# Reading a Minibinder Interface on a Bacterial Ferredoxin

An arginine, with its long arm and positively charged tip, sits right beside a glutamate on one helix of a bacterial 2Fe-2S ferredoxin. This ferredoxin is our target, and the binder is a helical miniprotein of 91 residues. All structures and effects described here come from computation, not from experiment.

Target sequence: MIKLRPHHLLCILSYVGKGYSESFTANFDVLAERINNGEREIEIVQGPDDICAPRLCDENDITCHCYEERIILRDKIALENLNYNYGDVISLDPNWIKDMRERFHLGENRQACQGCQWYDLCTGIAEHGFKEGKLKDE

Starting binder: SLKFEKILKEVVKELRKGAKLARNGEYDKAEKELKKIGEEILKKYGVVHYLQKLYMQYLIFNFIELLKNGKSEEEAIKAFKKQYKILFMNN

This is the structural model for those sequences.
Amino acid sequence: MIKLRPHHLLCILSYVGKGYSESFTANFDVLAERINNGEREIEIVQGPDDICAPRLCDENDITCHCYEERIILRDKIALENLNYNYGDVISLDPNWIKDMRERFHLGENRQACQGCQWYDLCTGIAEHGFKEGKLKDE
Amino acid sequence: SLKFEKILKEVVKELRKGAKLARNGEYDKAEKELKKIGEEILKKYGVVHYLQKLYMQYLIFNFIELLKNGKSEEEAIKAFKKQYKILFMNN
């Protein structure tokens, strides 16, 4: 079962193949394709998730992104705004994705996105109807 | 509303004081002090919900991160005000 941290429920809506590295985007592409092909149940997890996997800190990384306070705070905000609990299993079916994308476009669910380096990119993707989005809502 | 504008004005005054600590390299101290003061200001105006406290902590963290990354005090305050209005005042 695919595991997603709360704020990644928002990021996946506007994901277009851009990210921190080639290994990050290659992994994210695979996860989006698995969901598109019917693997739609995901578990909401605390801490690093399946999207984080290529960025997990090693013993030489003194700043571990997936455990940074900013990212933890972002998750808490997303969890509260989306009204989920850690350990919940939800289905990312096309109607769920369409509803979430509509709220994303209107700015109703993006409180956790404030201060994100990708904020303007994601806003532009929403303004163009998520046409280039890797996650399919059909 | 007027309440959230008054809160913003008070918090911005404290952000400027915290920025002086940050310029001395004391980013962690500035962040901790600002988070305490931000919560005290929210409480003073009766704003006590968990989610609003999270918003304030997040905004103060983002403010200090901008200073760490070389943004000016003015740039960081401008970003704080923009984010604050979205989170507390619905645009």
């Amino acid at each position: 079962m695919i595991k997603l941290r709360p704020h990644h429920l928002l990021c996946i809506l506007s994901y277009v193949g851009k990210g921190y590295s080639e290994s990050f985007t290659a992994n994210f592409d695979v996860l989006a394709e698995r969901i598109n092909n019917g693997e739609r149940e995901i578990e909401i997890v605390q801490g690093p998730d399946d999207i984080c996997a290529p960025r997990l800190c090693d013993e030489n990384d003194i700043t571990c992104h997936c455990y940074e306070e900013r990212i933890i705070l972002r998750d808490k905000i997303a969890l509260e705004n989306l009204n989920y609990n850690y350990g919940d299993v939800i289905s990312l079916d096309p109607n769920w994705i369409k509803d979430m994308r509509e709220r994303f476009h209107l700015g109703e669910n993006r409180q956790a996105c404030q201060g994100c380096q990708w904020y303007d990119l994601c806003t532009g993707i929403a303004e163009h109807g998520f046409k280039e989005g890797k996650l399919k809502d059909e | 509303s007027l309440k959230f504008e008054k809160i913003l004005k008070e918090v911005v005054k404290e952000l400027r004081k915290g920025a002086k600590l940050a310029r001395n390299g004391e980013y962690d101290k500035a962040e901790k002090e600002l988070k305490k003061i931000g919560e005290e200001i929210l409480k003073k105006y009766g704003v006590v919900h968990y989610l609003q406290k999270l918003y304030m902590q997040y905004l103060i963290f983002n403010f200090i991160e901008l200073l760490k990354n070389g943004k000016s005090e003015e740039e960081a305050i401008k970003a704080f005000k923009k984010q604050y209005k979205i989170l507390f005042m619905n645009n």

That arginine is the target's Arg70, and it begins in a salt bridge with Glu65 on binder helix 3. The same binder helix lays Tyr50, Leu51, Leu54, Tyr55, Tyr58 and Phe61 along a target surface that includes Leu73, Ile77 and Glu80. Binder helix 4 meets the target's Gln111 and Gln114, while helix 2 approaches its Glu69.

Each mutant is made from, and compared with, the parent sequence, meaning the best binder so far.

## Mutant 1

Q: What does phenylalanine in place of Asn62, on binder helix 3, do?

A: It is predicted to be tolerated, with no clear gain, so the parent sequence stays. Asn62 only grazes the target's Arg70, Gln114 and Gly115. With phenylalanine, the binder settles in a different pose where the ring brushes target Gln117. Neither side chain makes much contact.

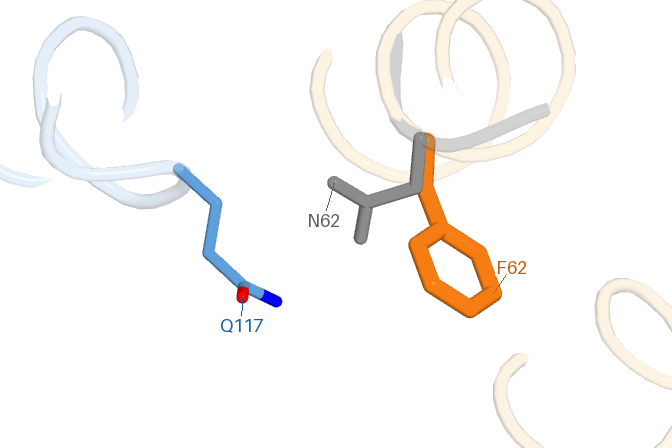
Phenylalanine (orange) in place of Asn62 (gray) near target Gln117 (blue), with the old binder laid onto the new pose. Dashes in these pictures mark polar contacts in a single prediction; the description keeps to bonds found in a majority of the models.

## Mutant 2

Q: How about isoleucine in place of the same Asn62?

A: Predicted binding is reduced, and asparagine stays. The mutant has no reliable placement on the target, so its contacts cannot explain the result. Since phenylalanine is tolerated, lost polarity alone is an unlikely cause. Isoleucine's branching close to the backbone may fit poorly here.

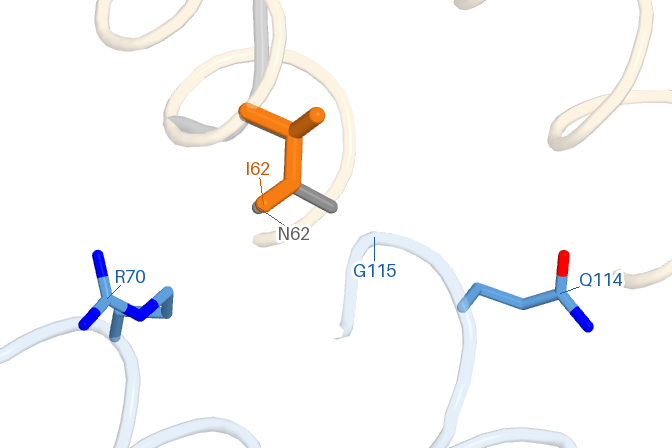
Isoleucine in place of Asn62, laid onto the parent's pose beside target Arg70, Gln114 and Gly115.

## Mutant 3

Q: One turn along helix 3, what follows from isoleucine in place of Glu65?

A: This mutant is predicted to bind more weakly and is set aside. Glu65 pairs with target Arg70, whereas a hydrocarbon side chain cannot form a salt bridge. No dependable pose emerges, but the missing charge is a plausible cause.

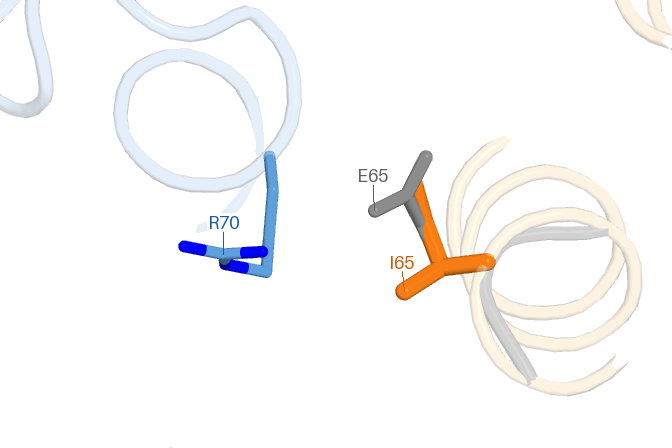
Isoleucine in place of Glu65, laid onto the parent's pose beside target Arg70.

## Mutant 4

Q: How does the binder fare with histidine in place of Tyr50, early in helix 3?

A: The mutation is predicted to be damaging, so tyrosine remains. Tyr50 rests against target Glu80, and histidine's smaller, more polar ring may cover that side chain less well. This is an inference, because the mutant's position on the target is uncertain.

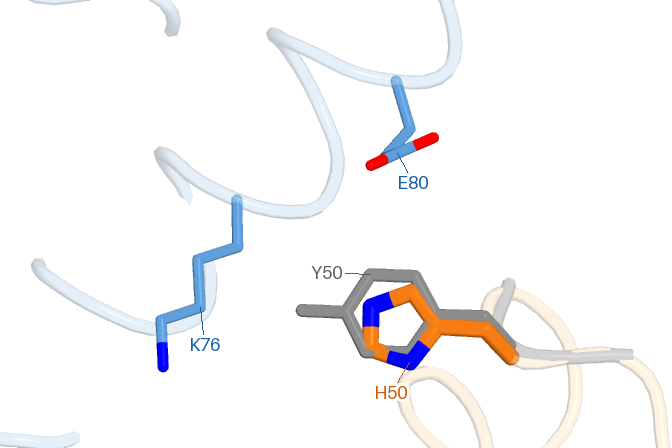
Histidine in place of Tyr50, with target Lys76 and Glu80.

## Mutant 5

Q: What happens with aspartate in place of Glu65 on helix 3?

A: Predicted binding is improved, and Asp65 joins the parent sequence. Both acids form a salt bridge with target Arg70, so the type of contact does not account for the gain. Aspartate is one methylene shorter and may give up less freedom of movement when it holds the arginine.

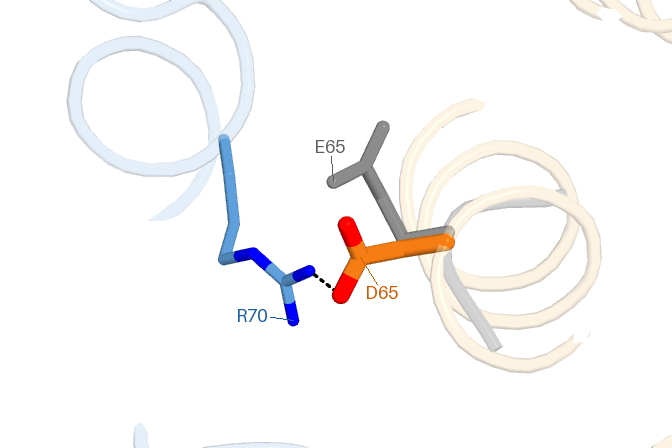
Aspartate in place of Glu65, with target Arg70.

## Mutant 6

Q: And with tryptophan in place of the new Asp65?

A: This is predicted to destabilize the complex greatly, and aspartate is kept. A bulky, neutral ring replaces the charged partner of target Arg70, and no convincing bound arrangement is found. Together with the isoleucine result, this suggests that the position needs its negative charge.

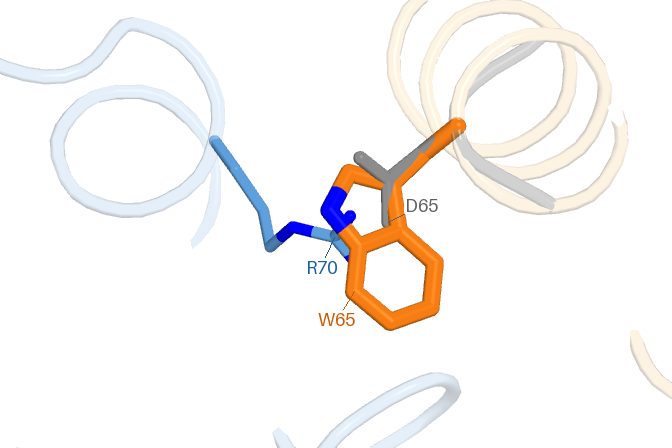
Tryptophan in place of Asp65, laid onto the parent's pose beside target Arg70.

## Mutant 7

Q: What is the effect of methionine in place of Phe61, also on helix 3?

A: The mutant is predicted to bind far more tightly and becomes the parent sequence. Phe61 lies against the target's Glu69 and Arg70, while methionine reaches these and Leu73 too. A flexible, nonpolar chain may follow this surface better than a rigid ring. The Leu73 contact comes and goes among related designs, however, so it is probably not the whole explanation.

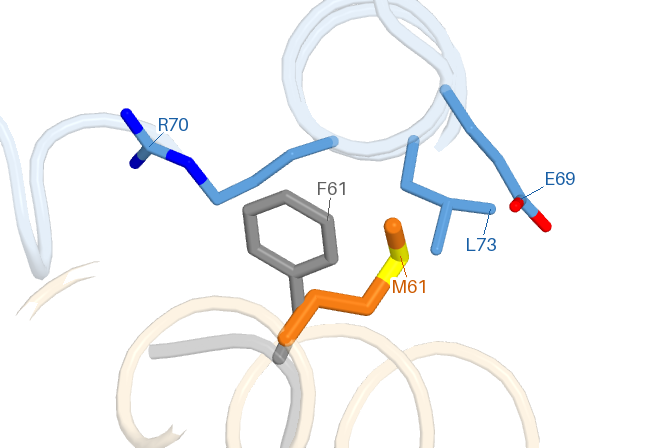
Methionine in place of Phe61, with target Glu69, Arg70 and Leu73.

## Mutant 8

Q: What does arginine in place of Leu54 do on helix 3?

A: Predicted binding is sharply reduced, so leucine stays. Leu54 nestles against the target's Leu73 and Lys76, while the mutant cannot be placed with confidence. Arginine would bring a positive charge next to a hydrophobic side chain and a lysine, which probably suits neither.

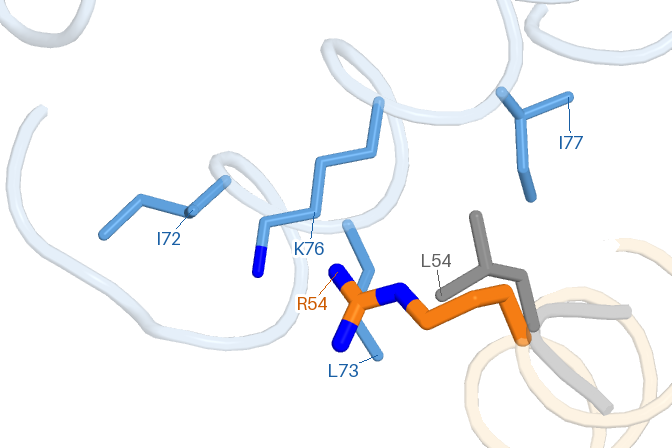
Arginine in place of Leu54, laid onto the parent's pose beside target Ile72, Leu73, Lys76 and Ile77.

## Mutant 9

Q: How does aspartate in place of Gln57, midway along helix 3, compare?

A: Predicted binding is essentially unchanged, and the parent sequence keeps glutamine. Both residues merely skim target Leu73. The position seems to lie at the rim of the interface, where this change of length and charge matters little.

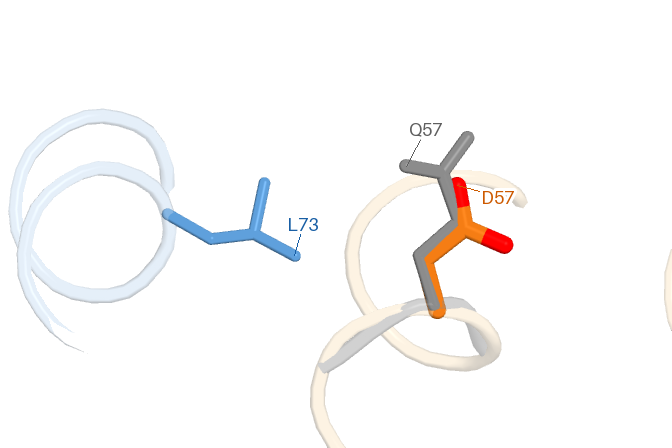
Aspartate in place of Gln57, with target Leu73.

## Mutant 10

Q: Next door, what comes of threonine in place of Tyr58?

A: It is predicted to be severely damaging and is dropped. Tyr58 fits among the target's Arg70, Arg74, Ile77 and Gln114, with hydrogen bonds to Arg74 and to the backbone of Ala112 and Gln114. Threonine is presumably too short to span these two stretches of the target. The binder adopts another pose, in which Thr58 contacts target Leu121 and hydrogen-bonds to its backbone.

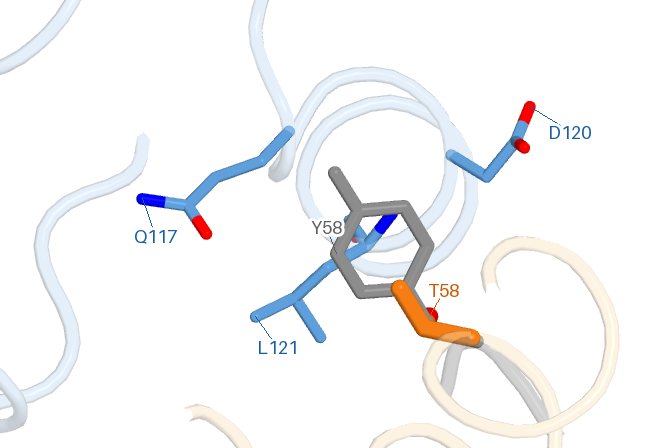
Threonine in place of Tyr58 near target Gln117, Asp120 and Leu121, with the old binder laid onto the new pose.

## Mutant 11

Q: On helix 4, what does tryptophan in place of Gln83 bring?

A: The mutant is predicted to bind more weakly, so glutamine remains. Tryptophan keeps the contact with target Gln114 and adds target Tyr119, while binder Tyr58 gains packing against target Ala112. However, the binder's Ile86 and Leu87 both lose touch with Gln114. The large ring may displace its neighbours, costing more than its new contacts return.

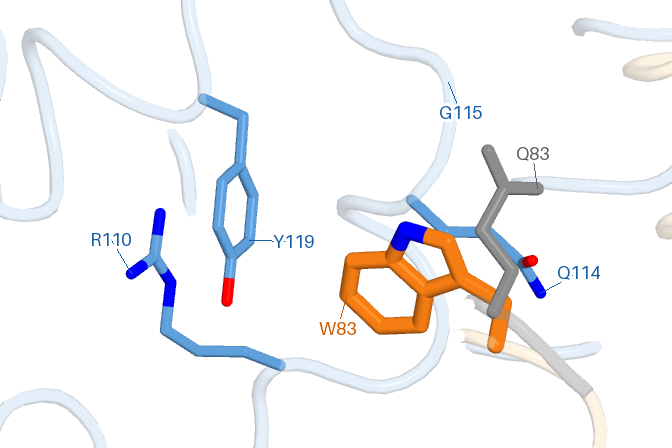
Tryptophan in place of Gln83, with target Arg110, Gln114, Gly115 and Tyr119.

## Mutant 12

Q: Back on helix 3, what about arginine in place of Met61?

A: The mutation is predicted to destabilize the complex strongly, and methionine is retained. Met61 lies across the target's Glu69, Arg70 and Leu73, but the mutant yields no trustworthy pose. Although arginine could in principle pair with Glu69, repulsion from Arg70 and poorer nonpolar packing may outweigh that.

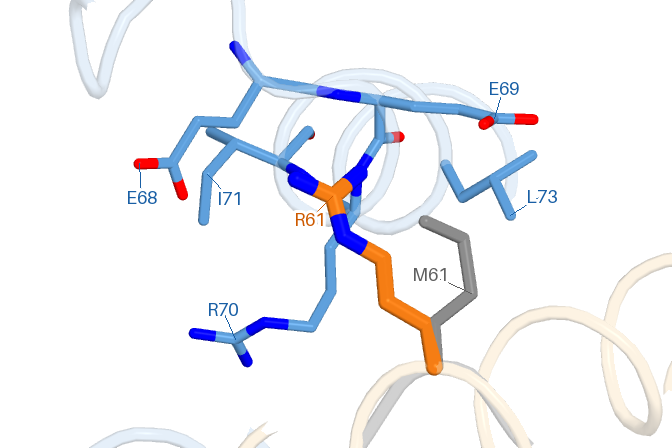
Arginine in place of Met61, laid onto the parent's pose among target residues including Glu69, Arg70 and Leu73.

## Mutant 13

Q: What happens with alanine in place of both Leu15, on helix 1, and Ile86, on helix 4?

A: The pair is predicted to be advantageous, and both alanines enter the parent sequence. Position 15 has no consistent contact with the target before or after. Ile86 presses against target Gln114, which Ala86 scarcely reaches. These contacts do not explain the gain, and neither mutation can be credited alone.

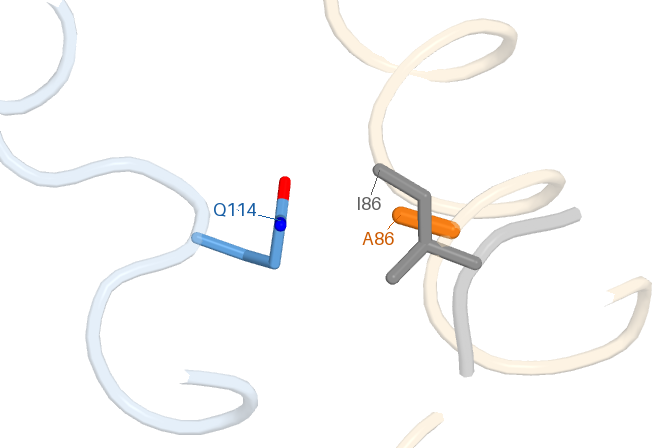
Alanine in place of Ile86, with target Gln114.

## Mutant 14

Q: How do asparagine in place of Lys35, on helix 2, and glutamine in place of Asn62, on helix 3, act together?

A: Predicted binding is greatly reduced, and neither is kept. Lys35 forms a salt bridge with target Glu69, whereas Asn35 makes no lasting contact. In this parent, Asn62 hydrogen-bonds to target Arg70, but the longer glutamine only brushes that residue and its neighbours. Binder Tyr58 also loses its packing against the target's Arg70 and Arg74 and its bond to the Ala112 backbone. Either mutation, or both, could be responsible.

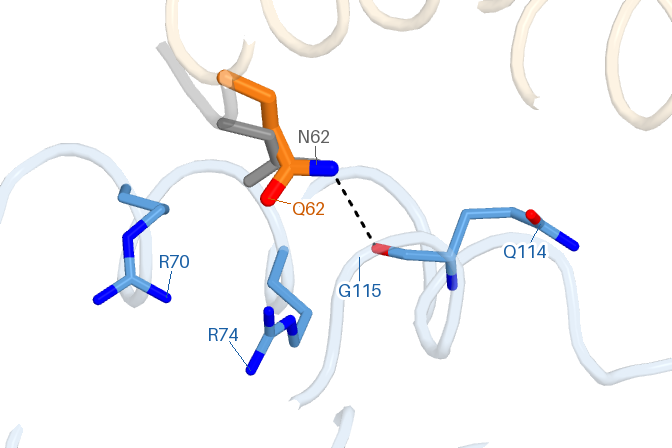
Glutamine in place of Asn62, with target Arg70, Arg74, Gln114 and Gly115.

## Mutant 15

Q: What results from arginine in place of Tyr55 on helix 3?

A: This mutant is predicted to bind far more weakly, so tyrosine stays. Tyr55 sits against the target's Ile77 and Gln111 and hydrogen-bonds to its Asn81. Arginine instead makes a salt bridge with target Glu80 and a hydrogen bond to Gln111, while binder Tyr50 loses its contact with Glu80. The new polar links apparently cannot replace the aromatic packing.

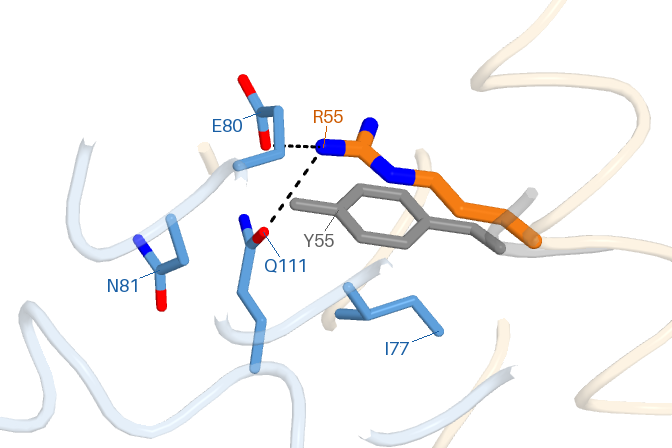
Arginine in place of Tyr55, with target Ile77, Glu80, Asn81 and Gln111.

## Mutant 16

Q: What do histidine in place of Leu51 and glutamine in place of Asp65, both on helix 3, do together?

A: They are predicted to be highly damaging, and the parent sequence stands. Leu51 leans on target Glu80, and Asp65 both touches target Arg70 and forms a salt bridge with it. The mutant's pose is unresolved. Losing the acid fits the other results at position 65, but histidine's share cannot be separated out.

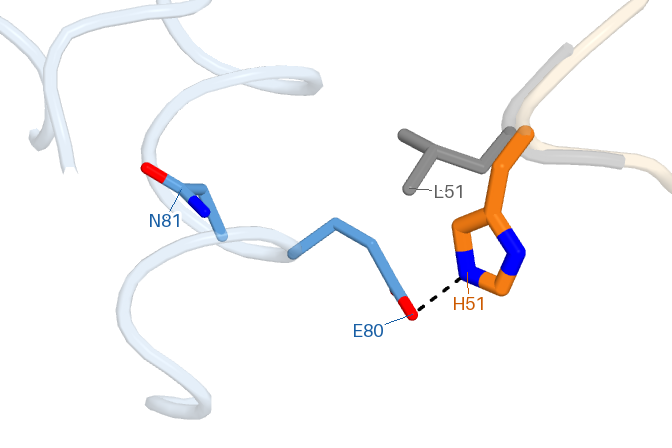
Histidine in place of Leu51, with target Glu80 and Asn81.

## What this target wants

The best design is mutant 13, which carries Ala15, Met61, Asp65 and Ala86. It is predicted to bind far more tightly than the starting binder, and its interface is modelled with confidence.

Final binder: SLKFEKILKEVVKEARKGAKLARNGEYDKAEKELKKIGEEILKKYGVVHYLQKLYMQYLIMNFIDLLKNGKSEEEAIKAFKKQYKALFMNN

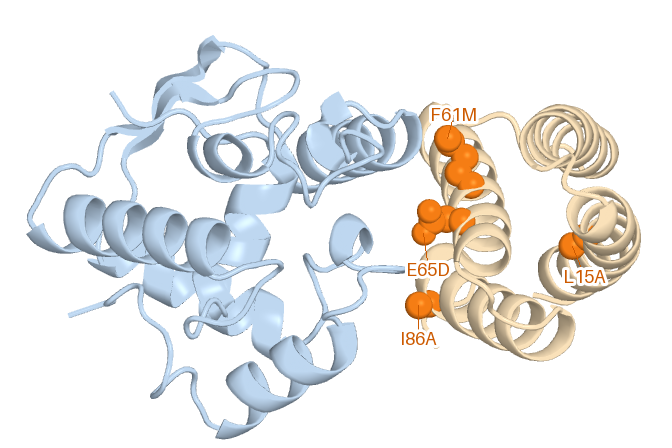
The whole final complex, with the target pale blue, the binder pale orange and the side chains that differ from the start as orange spheres.

The predictions favor an interface carried by binder helix 3 and its tyrosines. Tyr58 links the target's Arg74 to the backbone around its Gln114, Tyr55 covers target Ile77 and bonds to Asn81, and Tyr50 joins binder Leu51 against target Glu80. Near target Arg70, they favor a short acid at binder position 65 and a flexible, nonpolar methionine at 61. Leucine suits position 54, beside target Lys76.

Around this core, the best model keeps binder Asn62 bonded to target Arg70, binder Lys35 paired with target Glu69, and binder Gln83 and Leu87 against target Gln114. The predictions disfavor arginine at binder positions 54, 55 and 61, smaller replacements for Tyr50 and Tyr58, isoleucine at 62, tryptophan at 83, and loss of the negative charge at 65.